The target is a gamma-glutamylcyclotransferase AIG2-like domain-containing protein from Eubacteriales.

Target sequence, possibly one domain of the protein: MYYFAYGSNLNKEQMMSRCPDAIPVARVKLHGYQLTFNRVADIVEEEQAITWGAIYTVSSEDIKKLDRYEGYPRLYNKMPVTVEDNLGNIYQAFAYVLTIKGLNEPSDGYYHIIEQGYRDWGLPQKPLREALKRSRLRVPVGHSEGLWRL

Starting minibinder sequence: MKRVIIEREFKLKRSLGFQELYHLAGRIEMVVEEILLDIFGEVLNHKVEIVFDIERNKVEVELEFEAREDKKEEIEKELDKRLEKLIKESQ

Co-folded model of the target and the binder:
């Protein structure tokens, strides 16, 4: 089964550790959706937008682990997507999408995970930086430094 | 100016997935900013540290800032009230 990753699971090291049966397939784009942050990565319909990402093949066991990681169905739900690679090949996949829409800045650590994932797949960095910038429109006036760890 | 350090701990009722932990940490940061704004009329420069103890289903929050009036007890009360509500709703 094809899984479309556009957020933290682009980080190949983390994805391979989380989903040992997963096989990376191709870097791809999803037309008509814009990458956003509502503390975590999301995609929202935007007719002229493109969301960059990647396709993995995943087993049913991998999907159980993804479901737990994503907090499905409470935080993320599943959506079918049609994505295209740079050779014009079309993939029918599923993606996780947030159940609660909005804009809110991610933590620096979480964003760094995605930024590395973009490098892992050679994705253009500008759309990622623009998504971050849009999520910061609600940053308070004062200076803050958020730090967290597991 | 006084340096204020506040430490609070909250229980999680269930094990959360990592995306849920990331999301909750961000919401906690927002609540801290709202409390500072409500109490001081501005979001003071501050540092917040959030530590999840997955095995014990706990989250620890440390808030550090400098202010002329520390207002520590008032902030602790608002942290408990708002974060207990937030964490309950996330579960």
């Amino acid at each position: 089964m094809y899984y479309f990753a556009y957020g933290s699971n682009l980080n190949k090291e983390q994805m391979m550790s989380r989903c040992p049966d997963a096989i990376p397939v191709a870097r791809v784009k999803l037309h008509g959706y814009q990458l956003t942050f509502n503390r975590v990565a999301d995609i929202v319909e935007e007719e002229q937008a493109i969301t960059w990402g990647a396709i993995y093949t995943v087993s049913s066991e991998d999907i159980k682990k993804l479901d737990r990681y994503e907090g499905y169905p409470r935080l993320y739900n599943k959506m079918p997507v049609t994505v295209e690679d740079n050779l014009g090949n079309i993939y029918q996949a599923f993606a996780y999408v947030l159940t609660i829409k909005g804009l809110n800045e991610p933590s620096d650590g979480y964003y760094h995970i995605i930024e590395q994932g973009y490098r892992d797949w050679g994705l253009p960095q500008k759309p990622l930086r623009e998504a971050l910038k849009r999520s910061r429109l609600r940053v308070p006036v004062g200076h803050s430094e958020g730090l967290w760890r597991l | 100016m006084k340096r204020v350090i506040i430490e609070r701990e909250f229980k999680l009722k269930r094990s959360l997935g990592f995306q849920e932990l990331y999301h909750l940490a961000g919401r906690i940061e927002m609540v801290v900013e709202e409390i500072l704004l409500d109490i001081f009329g501005e979001v003071l420069n501050h540092k917040v540290e959030i530590v999840f103890d997955i095995e014990r289903n706990k989250v620890e929050v440390e808030l550090e800032f400098e202010a002329r009036e520390d207002k520590k007890e008032e902030i602790e009360k608002e942290l408990d009230k708002r974060l207990e509500k937030l964490i309950k709703e996330s579960q």

All structures and outcomes described here are computed predictions, and none has been measured in an experiment.

Is complex formation with the target predicted to be favoured or disfavoured by the binder substitutions G17->W and Q19->I? Strongly disfavoured, so the starting design remains the current lead. Binder G17 lies in a loop, grazing target R68 and Y69, while Q19 in the first helix hydrogen-bonds to target E70, Y76 and Y110. The variant cannot be placed reliably on the target, so its contacts are unknown. Isoleucine cannot form side-chain hydrogen bonds, and tryptophan may crowd the loop, but this step does not separate their effects.

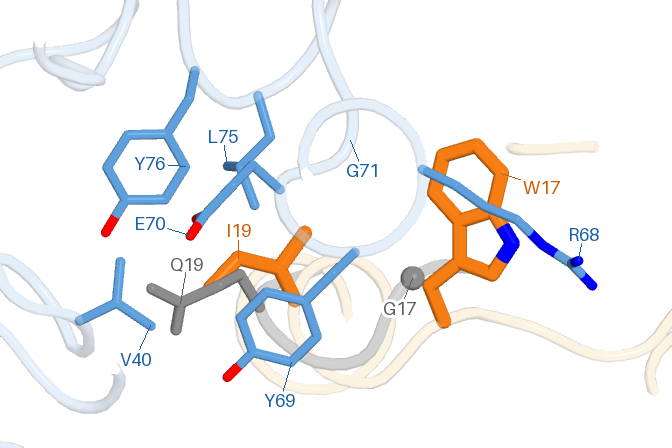
Q19->I and G17->W near target R68, Y69, E70 and Y76, with old side chains in gray, new ones in orange and target residues in blue. Here and below, any dashes link polar atoms that lie close in one sampled model; the text counts only contacts that most of the models share.

Would you expect M30->Y with S90->Q to loosen this binder's hold on the target? No, the predicted hold is about the same, and neither substitution is kept. In the binder's first helix, M30 rests against target N104, whereas tyrosine leans on target R39. In the second helix, S90 has a backbone hydrogen bond to target R74, while glutamine finds no lasting partner. Either these contacts matter little or the changes offset each other.

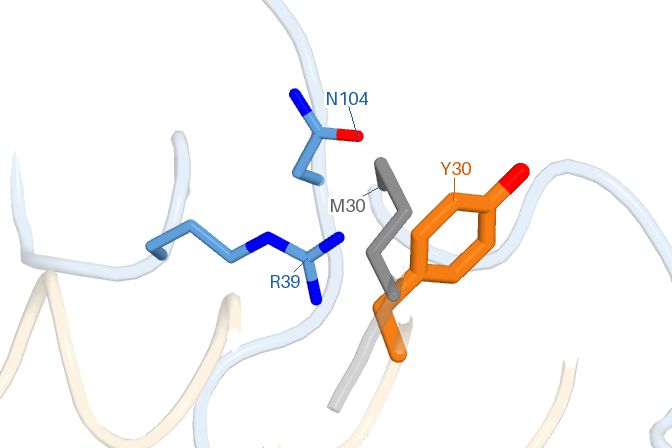
M30->Y beside target R39 and N104.

Would E7->R with Y22->E likely compromise the binder's hold on the target? Unlikely; the hold is predicted to tighten greatly, and this variant becomes the current lead. Binder Y22, in the first helix, lies against target Y110 and W148. Glutamate keeps both neighbours, reaches target V40, hydrogen-bonds to S107 and W148, and forms a salt bridge and a backbone hydrogen bond with R39. Nearby, binder L21 gains contact with target W148, although binder F18 and G26 lose backbone hydrogen bonds.

Position 7, in the binder's first strand, makes no lasting target contact with either side chain. The likelier explanation is therefore a carboxylate meeting a positive charge and hydrogen-bond donors, though a contribution from R7 cannot be excluded.

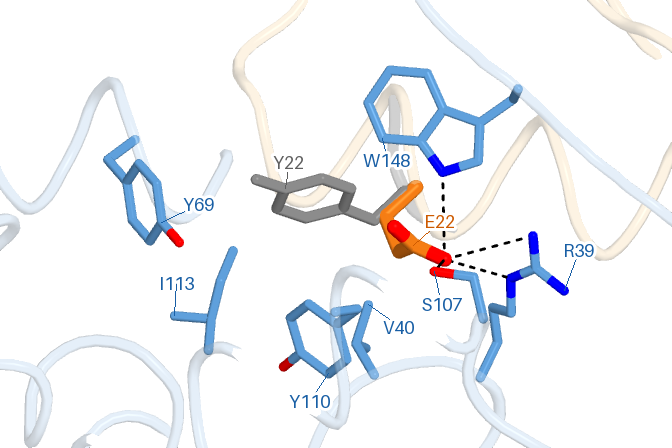
Y22->E among target R39, V40, S107, Y110 and W148.

Does the variant with M30->K and N45->D still hold onto the target as well as before? Yes, and the prediction is that it holds better, so both substitutions carry forward. Binder K30 settles against target N104, which methionine only brushes, but it also approaches the like charge of target R138. In a binder loop, D45 touches target H143 and hydrogen-bonds to its backbone, just as asparagine does. These contacts do not clearly explain the gain or assign it to either substitution.

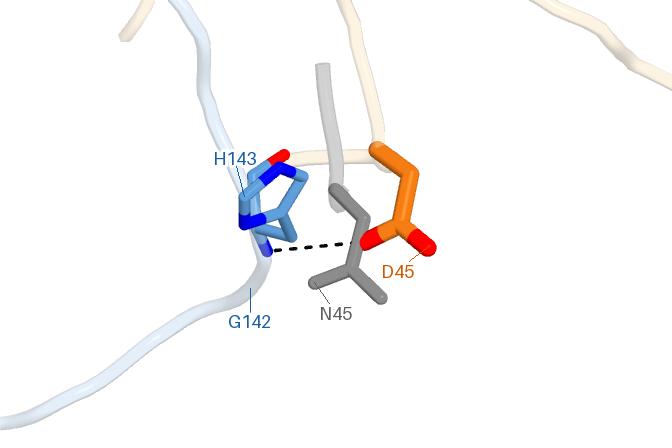
N45->D next to target G142 and H143.

Is modelled complex formation favoured or disfavoured by V43->A? Neither; formation is essentially unaffected, and the current lead keeps valine. This binder loop residue touches target V141 as valine, and both P140 and V141 as alanine. The branched side chain appears dispensable, since a methyl group also sits comfortably against this target loop.

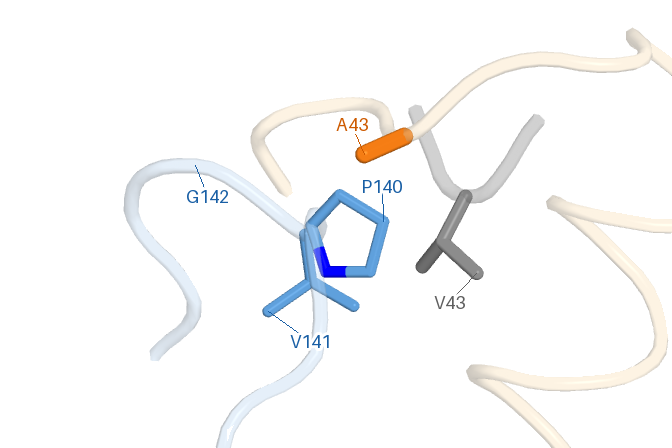
V43->A alongside target P140, V141 and G142.

Would you expect E22->Y with K30->M to loosen the binder's hold? Yes, the predicted hold loosens greatly, and both reversions are discarded. Binder Y22 retains contact with target Y110 but gives up the salt bridge to R39 and the hydrogen bonds to S107 and W148. Binder M30 largely withdraws from target N104. Although the substitutions come together, the decline occurs with R7 still present, strengthening the inference that E22 drives the earlier large gain.

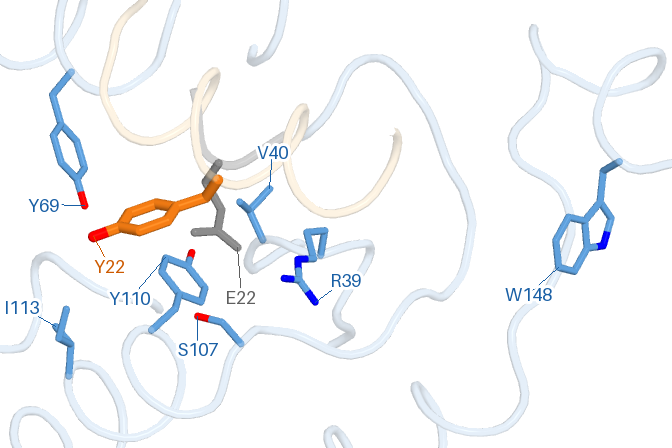
E22->Y with target R39, S107, Y110 and W148.

Would L21->F with E22->F likely compromise the hold on the target? Yes, severely according to the prediction, so the current lead stands. Both binder helix residues originally touch target W148, and E22 also pairs with target R39. No reliable bound arrangement emerges for the variant. Phenylalanine cannot reproduce glutamate's polar interactions, which may be explanation enough, though added bulk at position 21 could also interfere.

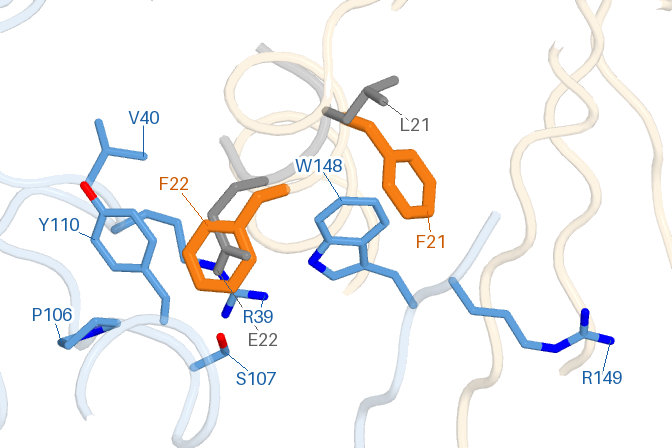
E22->F and L21->F, overlaid on the earlier design's pose, near target R39, S107, Y110 and W148.

Does the E20->H variant still hold onto the target as well as before? No, it is predicted to hold less well, and E20 stays. In the binder's first helix, glutamate lies against target G71 and L75, while histidine keeps only L75. Losing the G71 contact may account for the decline. Removing a negative charge near target R74 might also contribute, although no salt bridge is seen there.

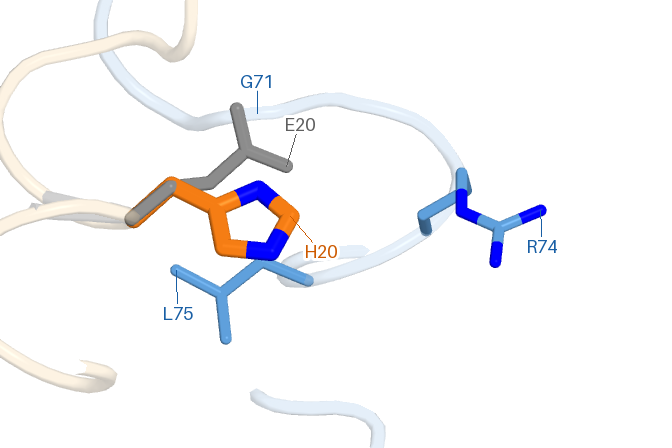
E20->H near target G71, R74 and L75.

Is complex formation predicted to be favoured or disfavoured by H23->Y? Favoured, and the substitution joins the current lead. Histidine at this position in the binder's first helix contacts target V40 and L75. Tyrosine preserves those contacts and extends to target I100, while elsewhere binder V43 loses touch with target V141. As the only substitution in this step, it earns the credit, probably because the longer aromatic side chain covers more of a hydrophobic patch.

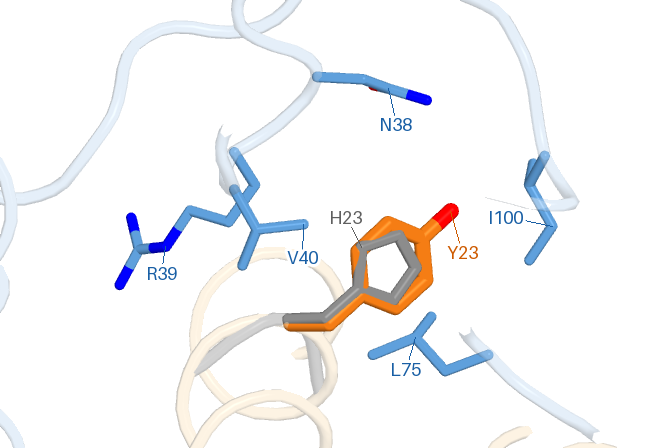
H23->Y beside target V40, L75 and I100.

Would you expect H46->N to loosen this binder's hold? No, the computed hold is practically unchanged, and H46 is retained. This residue belongs to the binder's second strand, whose backbone pairs with a target strand. Asparagine preserves the backbone hydrogen bonds to target H143 and E145 and adds a hydrogen bond to S144, without evident benefit. Backbone pairing, which either residue supplies, seems to matter most here.

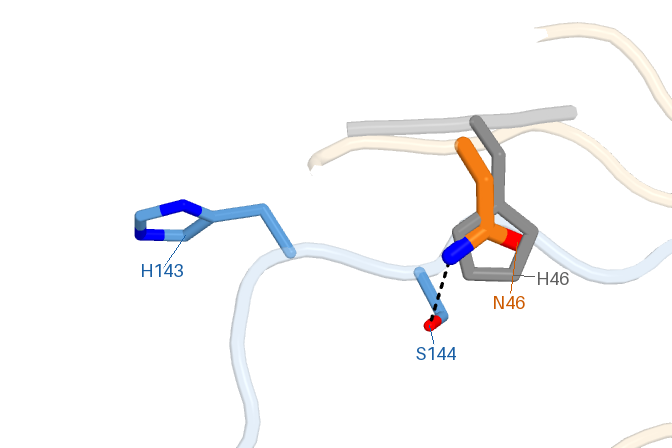
H46->N alongside target H143 and S144.

Would Q19->V with E22->Y likely compromise the binder's hold? Yes, a large loss is predicted, and neither is adopted. Binder V19 keeps the backbone bond to target Y69 and nestles against V40 and L75, but lacks glutamine's hydrogen bonds to target E70 and Y110. Binder Y22 touches target Y110 and W148 while losing the bonds to R39, S107 and W148. Nonpolar contact apparently cannot replace these polar networks. Since Y22 also accompanies an earlier large loss, the cost of V19 itself is uncertain.

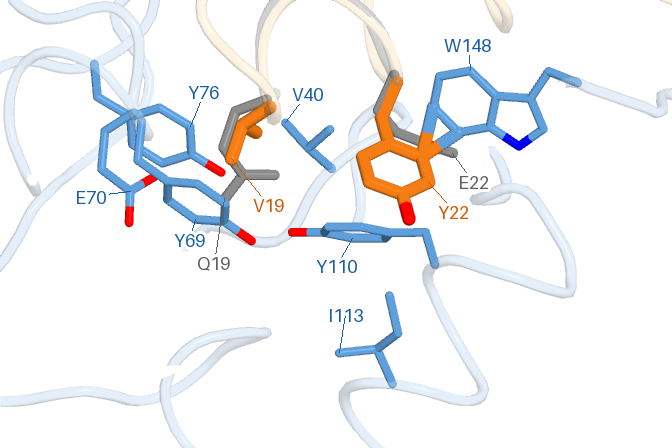
Q19->V and E22->Y among target Y69, E70, Y76, Y110 and W148.

Does the F18->W variant still hold onto the target as well as before? Yes, about as well in the prediction, and the current lead keeps F18. At the start of the binder's first helix, phenylalanine sits against target Y69 and W148. Tryptophan additionally reaches target L150 but loses the backbone hydrogen bond with Y69, and binder E22 loses its bond to the backbone of target S107. The extra coverage may simply balance these losses.

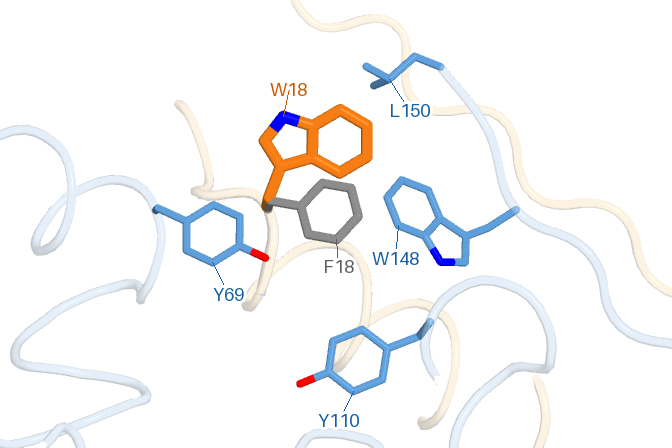
F18->W with target Y69, W148 and L150.

Is modelled complex formation favoured or disfavoured by G17->M with F52->V? Disfavoured, so both are dropped. Methionine in the binder loop gains contact with target R68. In the second strand, valine maintains backbone pairing with target R149 but touches L150 in place of W148. Binder F18 also loses its backbone bond to target Y69. The cause could be the missing aromatic contact with W148, a loop that needs glycine's flexibility, or both.

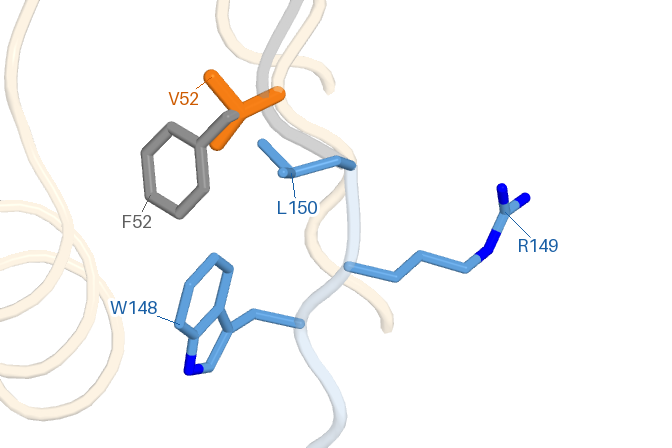
F52->V next to target W148, R149 and L150.

Would you expect Q19->A with E49->Y to loosen the hold on the target? Yes, the predicted hold loosens, leaving the current lead in place. Binder A19 retains its backbone bond to target Y69 but cannot hydrogen-bond to E70 and Y110 as glutamine does. On the binder's second strand, Y49 exchanges a salt bridge with target R149 for contact with L147. Each substitution removes a polar interaction, so either could be responsible.

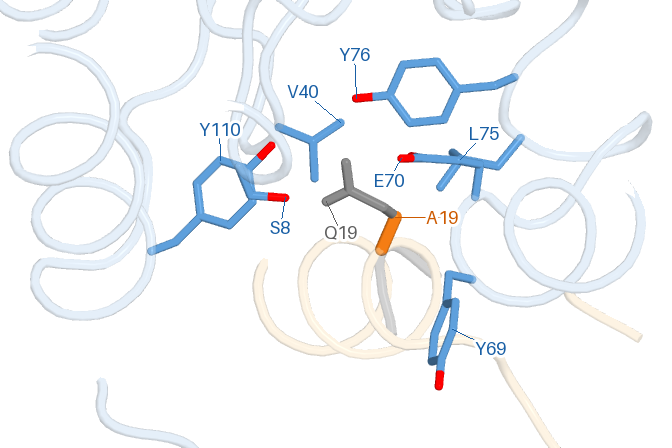
Q19->A among target Y69, E70, Y76 and Y110.

Would E33->T likely compromise the binder's hold? Unlikely; the modelled hold stays about the same, and the substitution is not carried forward. In the binder's first helix, E33 touches target P140 and hydrogen-bonds to S144, whereas the shorter threonine scarcely reaches S144. Binder E29 meanwhile gains contact with target G146. The interactions of E33 appear minor or readily compensated.

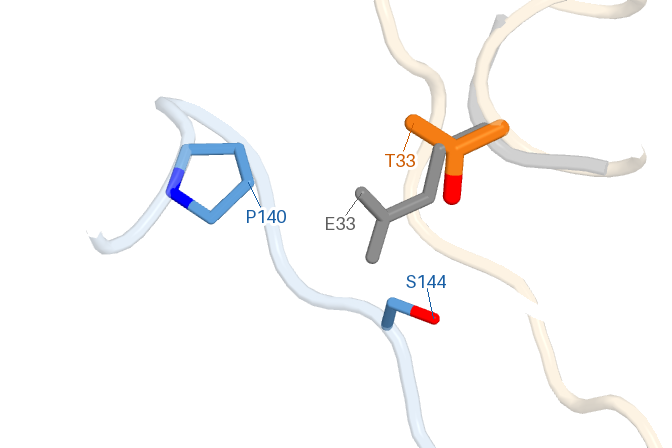
E33->T near target P140 and S144.

Does the G26->Q variant still hold onto the target as well as before? No, it is predicted to hold far less well, and glycine stays. Binder G26, a helical turn beyond E22, only skims target R39. Glutamine presses against target R39, P106 and S107 and hydrogen-bonds to the backbones of R39 and S107. However, binder E22 loses its salt bridge and other contacts with R39, which now lies near the positive charge of binder R27. Glycine probably leaves room for target R39 to meet E22, an arrangement apparently worth more than glutamine's new contacts.

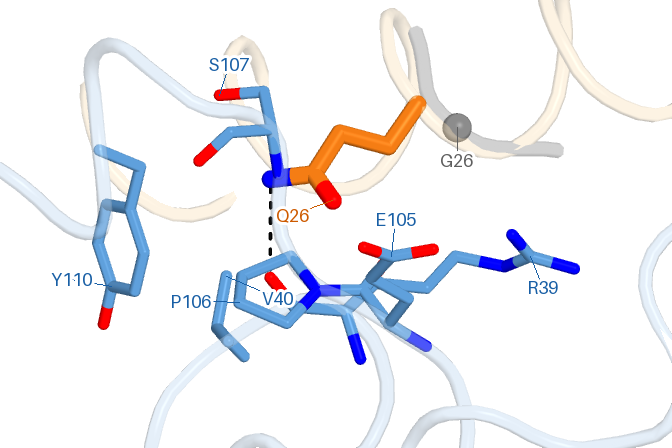
G26->Q beside target R39, P106 and S107.

The best design overall is the one reached at the H23->Y step. It carries E7->R, Y22->E, H23->Y, M30->K and N45->D, and is predicted to bind far better than the starting design, with a confidently modelled interface.

Final binder sequence: MKRVIIRREFKLKRSLGFQELEYLAGRIEKVVEEILLDIFGEVLDHKVEIVFDIERNKVEVELEFEAREDKKEEIEKELDKRLEKLIKESQ

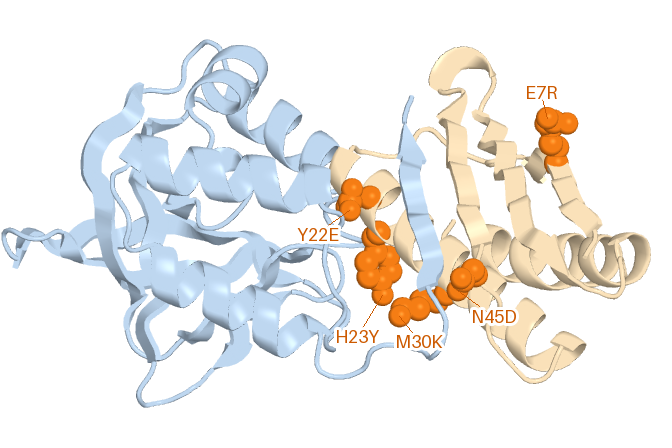
The whole final complex, with the target in pale blue, the binder in pale orange and side chains that differ from the start as orange spheres.

Against this target, the predictions favour a binder that combines a closely fitted helix with a paired strand. On the helix, they favour glutamate at 22 facing target R39, S107 and W148, with glycine at 26 leaving space nearby. Tyrosine at 23 suits the hydrophobic patch of target V40, L75 and I100, and glutamate outperforms histidine at 20. Glutamine at 19 appears to suit target E70 and Y110, although it is only ever replaced alongside another residue. Binder K30 and D45 are favoured as a pair, for unclear reasons.

Along the strand, binder positions 46, 48, 50 and 52 supply backbone hydrogen bonds to the target stretch from H143 to R149. Binder E49 opposite target R149, F52 against target W148 and G17 in the loop are reasonable to keep, again on evidence from paired substitutions. Binder positions 18, 33, 43 and 46 tolerate the alternatives tried. The predictions argue against aromatic residues at 22, probably against nonpolar ones at 19, and against filling the space at 26 at the expense of the salt bridge between binder E22 and target R39.